Biochemist: The design is a nanobody against a hemerythrin-like domain-containing protein from Lignipirellula cremea.

Target sequence: MFTSDDSHTWLRHLQIQHRSINDRLLRLENERIPSLEALVGRPPSLLLEDLQELRTELVQHFQQEEEGGCLEEALSRCPSLCEEVRRIEGEHPQLLQDLDQIMDSTQKQWDCEEASRVKEAFQNLAHRIRAHEAAESRILIQGFGTHADTA

Starting nanobody: QVKLEESGGGLVQAGGSLRLSCAASERILKYYPLAWFRQAPGAEREFVAVISISGTNTYYADSVKGRFTISRDNAKVTVYLQMNNLKREDTAVYFCAVVEGIPDNLPGDEAKYWGQGTQVTVSS

Structure prediction before any mutation:
């Protein structure tokens, strides 16, 4: 059961998670991705470690979205969100699968082509994660409307 | 509380086949690759096979390549291990496990969650 206080707490927790995920994406984009071509002949172990941490953070975030009930409660308050909520929840495994493919690629023979491929794949993934989080925020704002806005 | 429930083990003659099942939850299948490991008496657990979230990527230990096939059925919320041309060396307790994202480097004790195991015994 959601109350005004519960929804305010949920939104605050989700915003903290979004900021943390974005901070991690920025570190990867600024510190790991630009230097990939410098790793001649060896898998980029530091990138892999950072991707593993990103994965853990994403799973925790996606689990809270689905198990914590905030998307379900938004849908309950605004049934017209049904399709968007379904789309957002469907994106969770797609994002994780794509991240797993990038992680698998970091464990293969490392050359300039693989580095370029991983850079492009990560840039696409990061864009899609940000778009996912923005859509999530729009759903919650629309579903919780006056409750969320009075915080 | 993650629950992984293996079934389908038993006694089979060498050259025979078995299909193991791992019943999981929708959440587990949605978020994690699943793997099979096995443990023979007196040995450490060893990796057997893993399947990605989408089912498009699979990896196998060298000792089972060509004989075992891992698959998933999201509608039944189940991951399978089809074991063909079984050998005495395949005798072990087989475990379903939840893993995170690194198929080629999965030591046995880095899985997040384990099932209880199902015994497979291959006789001559």
């Amino acid at each position: 059961m959601f109350t005004s206080d519960d929804s305010h707490t949920w939104l605050r927790h989700l915003q903290i998670q979004h900021r943390s995920i974005n901070d991690r994406l920025l570190r990867l984009e600024n510190e790991r991705i630009p230097s990939l071509e410098a790793l001649v002949g060896r898998p980029p172990s530091l990138l892999l470690e950072d991707l593993q941490e990103l994965r853990t953070e994403l799973v925790q975030h996606f689990q809270q979205e689905e198990e914590g009930g905030c998307l379900e409660e938004a849908l309950s308050r605004c049934p017209s969100l049904c399709e968007e909520v379904r789309r957002i929840e469907g994106e969770h495994p797609q994002l994780l699968q794509d991240l797993d493919q990038i992680m698998d690629s970091t464990q293969k023979q490392w050359d300039c082509e693989e580095a370029s491929r991983v850079k492009e794949a990560f840039q696409n993934l990061a864009h899609r994660i940000r778009a996912h989080e923005a859509a999530e925020s729009r759903i919650l704002i629309q579903g919780f409307g006056t409750h969320a806005d009075t915080a | 509380q993650v629950k992984l429930e293996e079934s389908g083990g038993g006694l089979v003659q060498a050259g025979g086949s078995l299909r193991l099942s791992c019943a999981a939850s929708e959440r587990i299948l949605k978020y994690y690759p699943l793997a099979w490991f096995r443990q023979a008496p007196g040995a450490e657990r060893e990796f057997v096979a893993v399947i990605s979230i989408s089912g498009t990527n699979t990896y196998y230990a060298d000792s089972v390549k060509g004989r075992f096939t891992i698959s998933r059925d999201n509608a039944k919320v189940t991951v399978y291990l089809q074991m063909n041309n079984l050998k005495r060396e395949d005798t072990a307790v087989y475990f379903c496990a939840v893993v995170e994202g690194i198929p080629d480097n999965l030591p046995g004790d880095e899985a997040k969650y384990w099932g209880q195991g199902t015994q497979v015994t291959v006789s001559s």

How does it sit on the target?

Structural biologist: It has no reliable placement. All structures and binding outcomes here come from a prediction model, not from measurement. Each candidate is compared with the reference, the best design so far, and numbering is sequential rather than by an antibody scheme.

Biochemist: What does the substitution Gly101 to Tyr do in the binder's CDR3?

Structural biologist: Predicted affinity is about the same. Neither version settles into a clear pose, so the added ring has no identifiable partner. The start remains the reference.

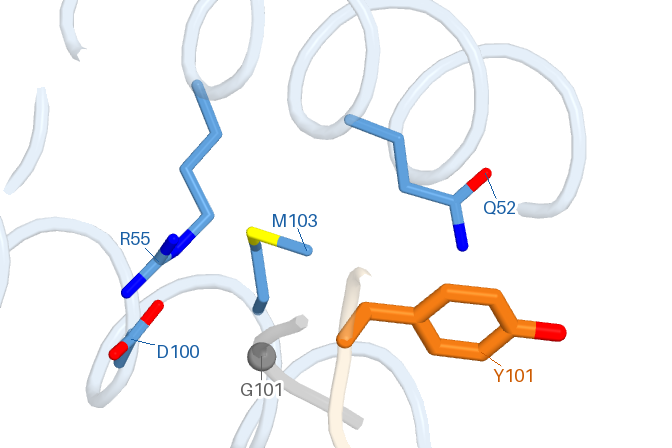
Gly101 to Tyr, with the old residue gray, the new one orange, and target Gln52, Arg55, Asp100 and Met103 blue. Throughout, dashed lines are the polar contacts of just the one model drawn; some don't hold up in repeat predictions, and the text doesn't count them.

Biochemist: And Tyr31 to Asn with Tyr32 to Ser, in CDR1?

Structural biologist: That candidate is predicted to bind worse, so both tyrosines stay. Small polar groups replace two rings, but there are no dependable contacts to explain the drop.

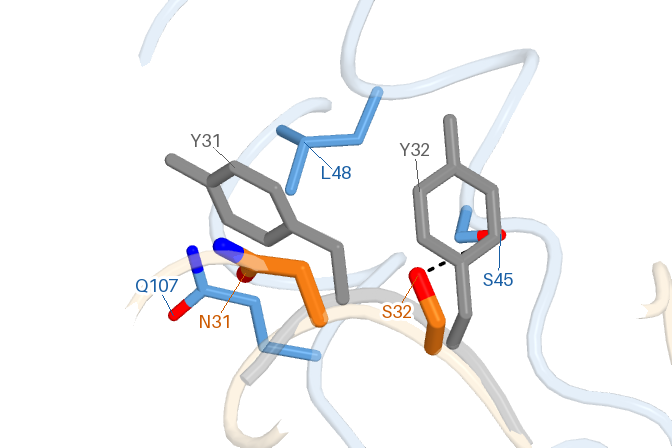
Tyr31 to Asn and Tyr32 to Ser, with the old binder overlaid on the new pose, beside target Ser45, Leu48 and Gln107.

Biochemist: What about Ile53 to Val in CDR2 with Ile102 to Leu in CDR3?

Structural biologist: It is expected to bind about as well as the reference, which stands. Both substitutions are conservative, and the placement remains uncertain.

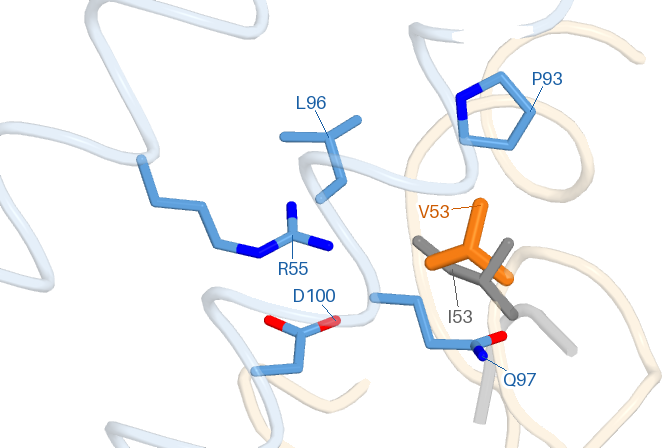
Ile53 to Val, with target Arg55, Pro93, Leu96, Gln97 and Asp100.

Biochemist: Take Lys30 to Asn in CDR1, with Gly101 to Ser and Asn105 to Leu in CDR3.

Structural biologist: Predicted affinity falls, and none is kept. Without a trustworthy pose, I can't say why.

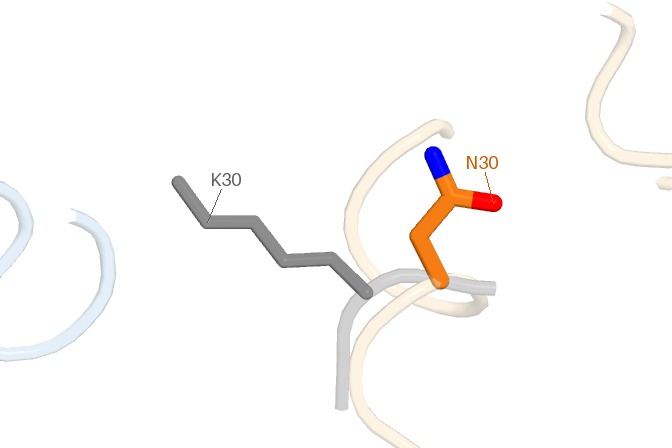
Lys30 to Asn, with the old binder overlaid on the new pose and no target residue close enough to draw.

Biochemist: What about Lys30 to Arg alone?

Structural biologist: This candidate is predicted to bind better and becomes the reference. A defined pose now appears against the target's helices. Binder Arg30 forms a salt bridge with target Glu66, packs against Glu66 and Pro93, and hydrogen-bonds to the backbone of Glu89. Lysine has the same charge, so the advantage probably comes from arginine's flat guanidinium group, which can engage several partners at once.

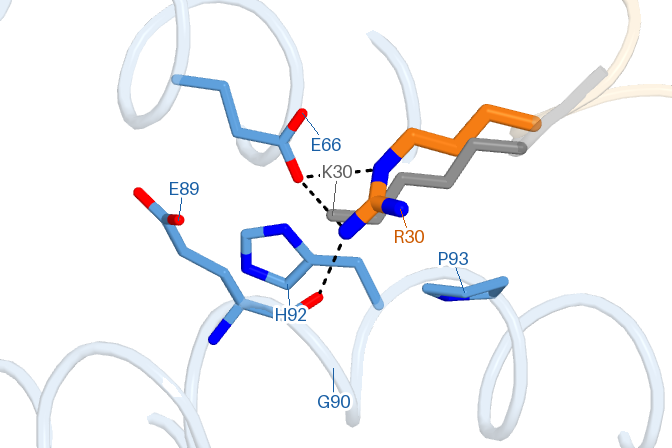
Lys30 to Arg, with target Glu66, Glu89, Gly90, His92 and Pro93.

Biochemist: Now one substitution in each CDR: Tyr31 to Phe, Ser54 to Thr and Asp104 to Ser?

Structural biologist: Predicted affinity rises, and all three join the reference. Like the tyrosine, binder Phe31 lies against target Val59, Phe62, Gln63 and Leu96, with a backbone hydrogen bond to Arg55. It trades a hydrogen bond to target Glu66 for packing. Binder Thr54 keeps serine's hydrogen bonds to target Gln97 and adds packing against Pro93 and Gln97.

The binder's Asp104 sits near the target's own Asp104, and serine replaces that like-charge pairing with a backbone hydrogen bond. Elsewhere, binder Ser52 and Ile53 gain hydrogen bonds to target Gln97, while binder Pro33 and Gly101 lose their packing and hydrogen bond, respectively, with target Asp100. Less repulsion and closer packing may both help, but their effects can't be separated.

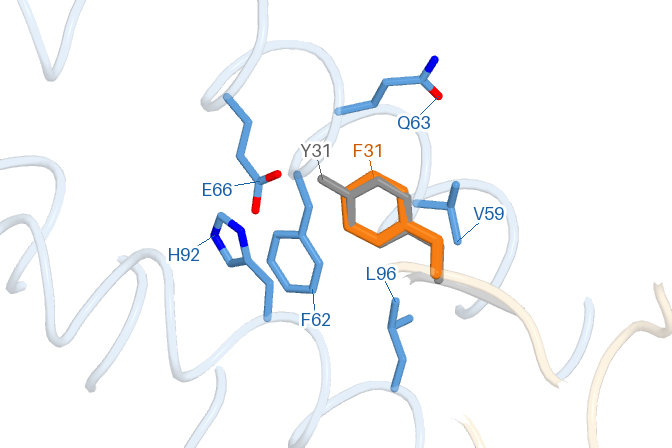
Tyr31 to Phe, with target Val59, Phe62, Gln63, Glu66, His92 and Leu96.

Biochemist: How does Phe31 to Asn with Tyr32 to Trp fare?

Structural biologist: It is expected to be a far weaker binder and is dropped. The pose is no longer clear. In the reference, binder Phe31 covers a largely hydrophobic patch, while Tyr32 only grazes target Arg55 and Val59. Losing the phenyl ring is a likely cause, though tryptophan's bulk could contribute.

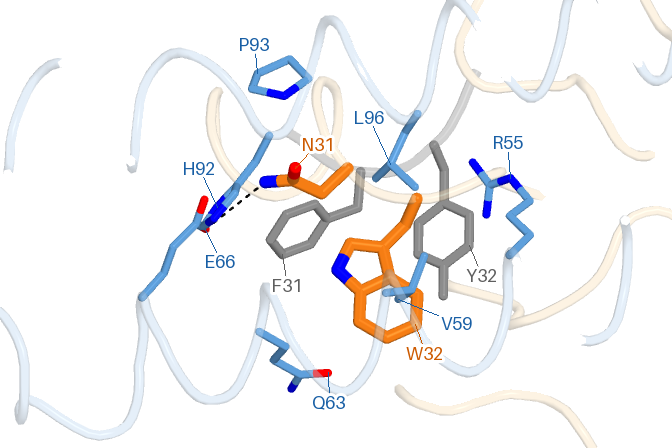
Phe31 to Asn and Tyr32 to Trp, with target residues including Arg55, Val59, Gln63 and Leu96.

Biochemist: And Glu100 to Ala, in CDR3?

Structural biologist: Predicted affinity hardly moves, so the glutamate stays. It has no consistent target contact in the reference. Alanine gains a backbone hydrogen bond to target Arg55, with no evident benefit.

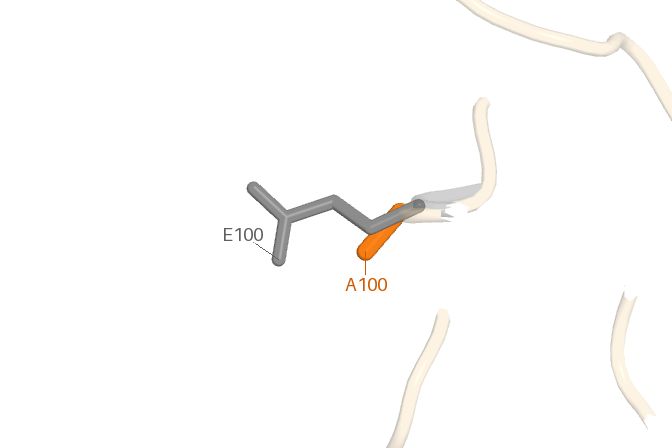
Glu100 to Ala, with no target residue close enough to draw.

Biochemist: What happens with Arg27 to Phe and Arg30 to His, in CDR1?

Structural biologist: They are predicted to destabilize the complex greatly, and the reference stands. Binder Arg27 and Arg30 form salt bridges with target Glu67 and Glu66, respectively, whereas the candidate has no reliable placement. Phenylalanine is uncharged and histidine mostly so, which presumably suits this acidic patch poorly.

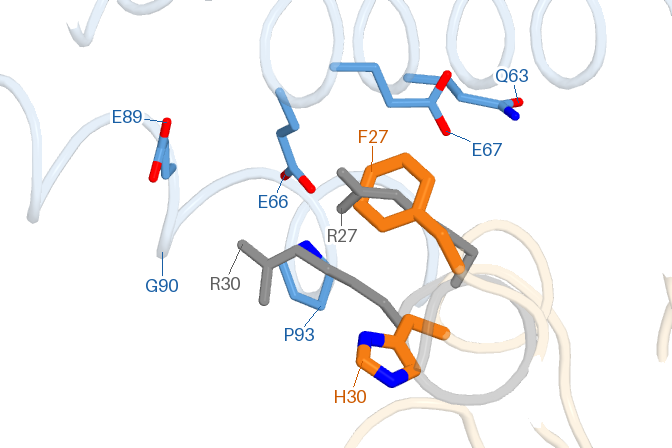
Arg27 to Phe and Arg30 to His, overlaid on the reference pose near target Gln63, Glu66, Glu67, Glu89 and Pro93.

Biochemist: Suppose Phe31 to Asn comes with Ile102 to Tyr.

Structural biologist: By the model, that candidate is far less likely to bind, and neither substitution is kept. The pose becomes uncertain. Binder Ile102 only brushes target Asp100 and Asp104, so I suspect the lost Phe31 packing, although the tyrosine can't be ruled out.

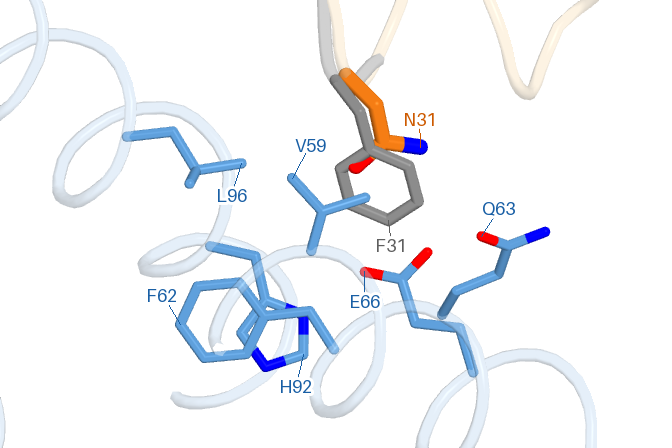
Phe31 to Asn, overlaid on the reference pose near target Val59, Phe62, Gln63, Glu66 and Leu96.

Biochemist: What about Thr54 to Val with Gly101 to Phe?

Structural biologist: Predicted affinity falls sharply, so the reference holds. No clear pose remains. Valine resembles threonine in shape but lacks the hydroxyl that bonds to target Gln97. Phenylalanine adds bulk where glycine just skims target Arg55 and Asp100. Either could be responsible.

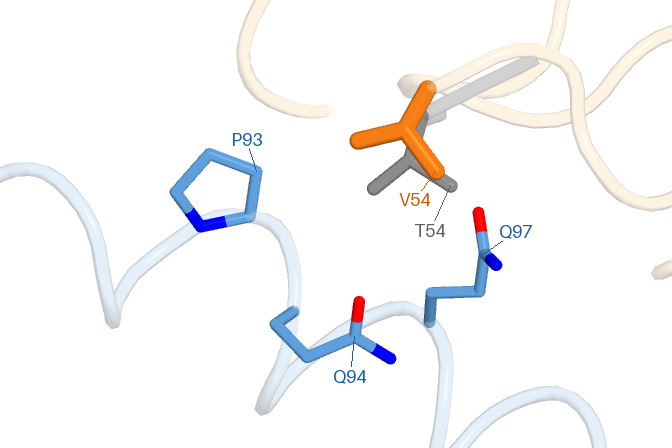
Thr54 to Val, overlaid on the reference pose near target Pro93, Gln94 and Gln97.

Biochemist: And Gly101 to Tyr on the present reference?

Structural biologist: Here it is predicted to bind worse, so glycine stays. The ring reaches target Met103, but the salt bridge between binder Arg27 and target Glu67 disappears. Accommodating the ring may shift the binder, a cost that might not show in the starting design, which has no settled pose to disturb.

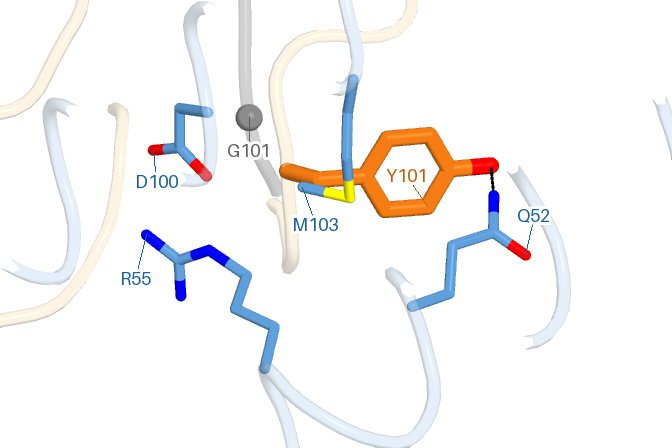
Gly101 to Tyr, with target Gln52, Arg55, Asp100 and Met103.

Biochemist: How about Phe31 to Val with Gly101 to Thr?

Structural biologist: This is expected to be a much weaker binder and is set aside. It can't be placed with confidence. Valine is hydrophobic but may be too short to span target Val59, Phe62 and Leu96 as the ring does, and threonine may crowd the space around binder position 101.

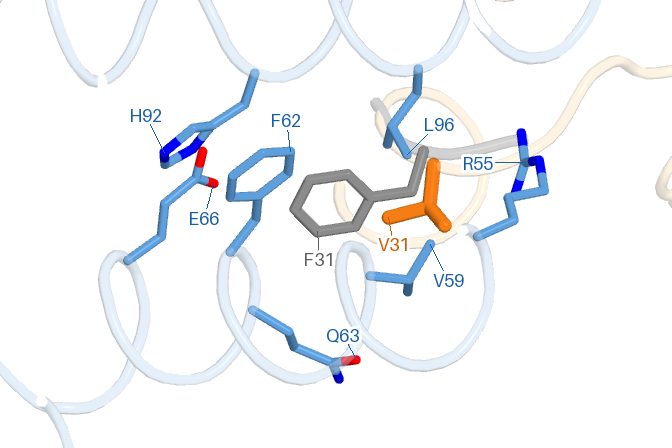
Phe31 to Val, overlaid on the reference pose near target Arg55, Val59, Phe62, Gln63 and Leu96.

Biochemist: What does Gly55 to Asn do in CDR2?

Structural biologist: It leaves predicted binding essentially unchanged, and the reference stays. Glycine makes only glancing contact with target Gln97, and asparagine finds no lasting partner.

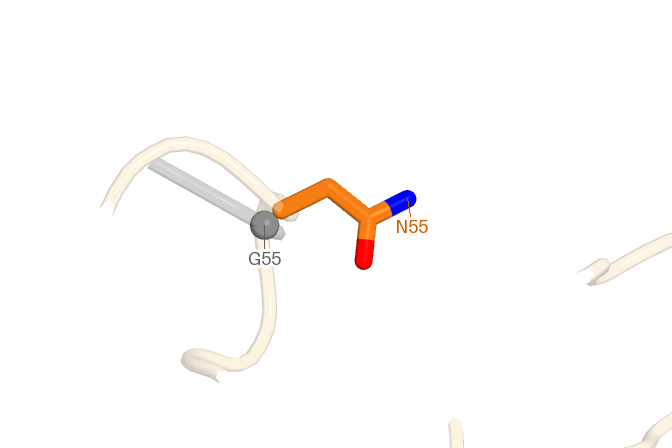
Gly55 to Asn, with no target residue close enough to draw.

Biochemist: And Ile53 to Val with Ile102 to Arg?

Structural biologist: The pair is predicted to stabilize the complex, and both are carried forward. Where isoleucine hardly reaches the target, binder Arg102 packs against target Asp104 and forms a salt bridge with it, though it also approaches the positive Lys108. Binder Val53 still rests on target Pro93 but loses isoleucine's packing with Leu96 and backbone hydrogen bond to Gln97. The salt bridge seems the likelier source of the gain, but neither substitution appears alone.

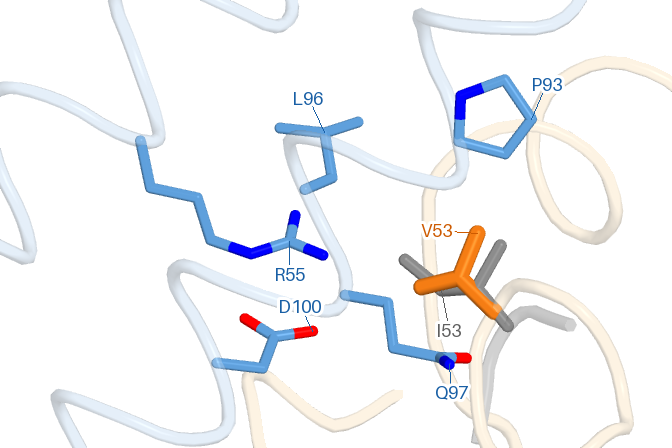
Ile53 to Val, with target Arg55, Pro93, Leu96, Gln97 and Asp100.

Biochemist: Which design comes out best overall?

Structural biologist: The one carrying Lys30 to Arg, Tyr31 to Phe, Ile53 to Val, Ser54 to Thr, Ile102 to Arg and Asp104 to Ser. It is predicted to bind far better than the start, with moderate confidence in its interface.

Final sequence: QVKLEESGGGLVQAGGSLRLSCAASERILRFYPLAWFRQAPGAEREFVAVISVTGTNTYYADSVKGRFTISRDNAKVTVYLQMNNLKREDTAVYFCAVVEGRPSNLPGDEAKYWGQGTQVTVSS

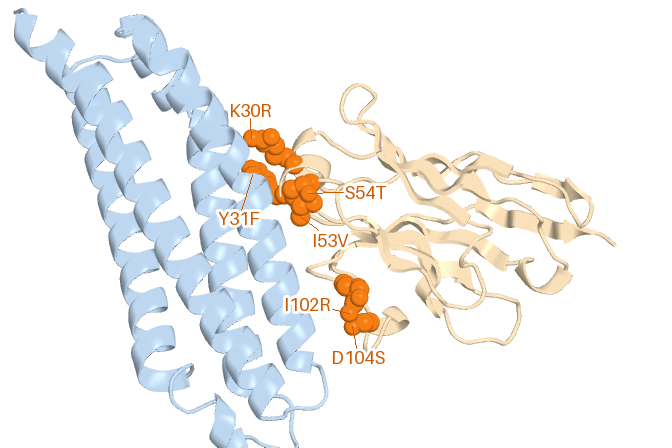
The final complex, with the target pale blue, the binder pale orange and side chains that differ from the start as orange spheres.

Biochemist: So what does this target want from a binder?

Structural biologist: The predictions favor arginines at binder positions 27 and 30, facing target Glu67 and Glu66, and a phenyl ring at 31 over Val59, Phe62 and Leu96. In CDR2 they favor small hydroxyl side chains, with Ser52, Thr54 and Thr56 all hydrogen-bonding to target Gln97. In CDR3 they favor arginine at 102 and a neutral serine at 104, opposite the target's Asp104.

They argue against removing the CDR1 charges, shrinking residue 31, adding bulk at 101 or placing an acid beside target Asp104. Among the gains, only Arg30 is isolated by a single substitution, so the other favored side chains are inferred from combinations and modelled contacts.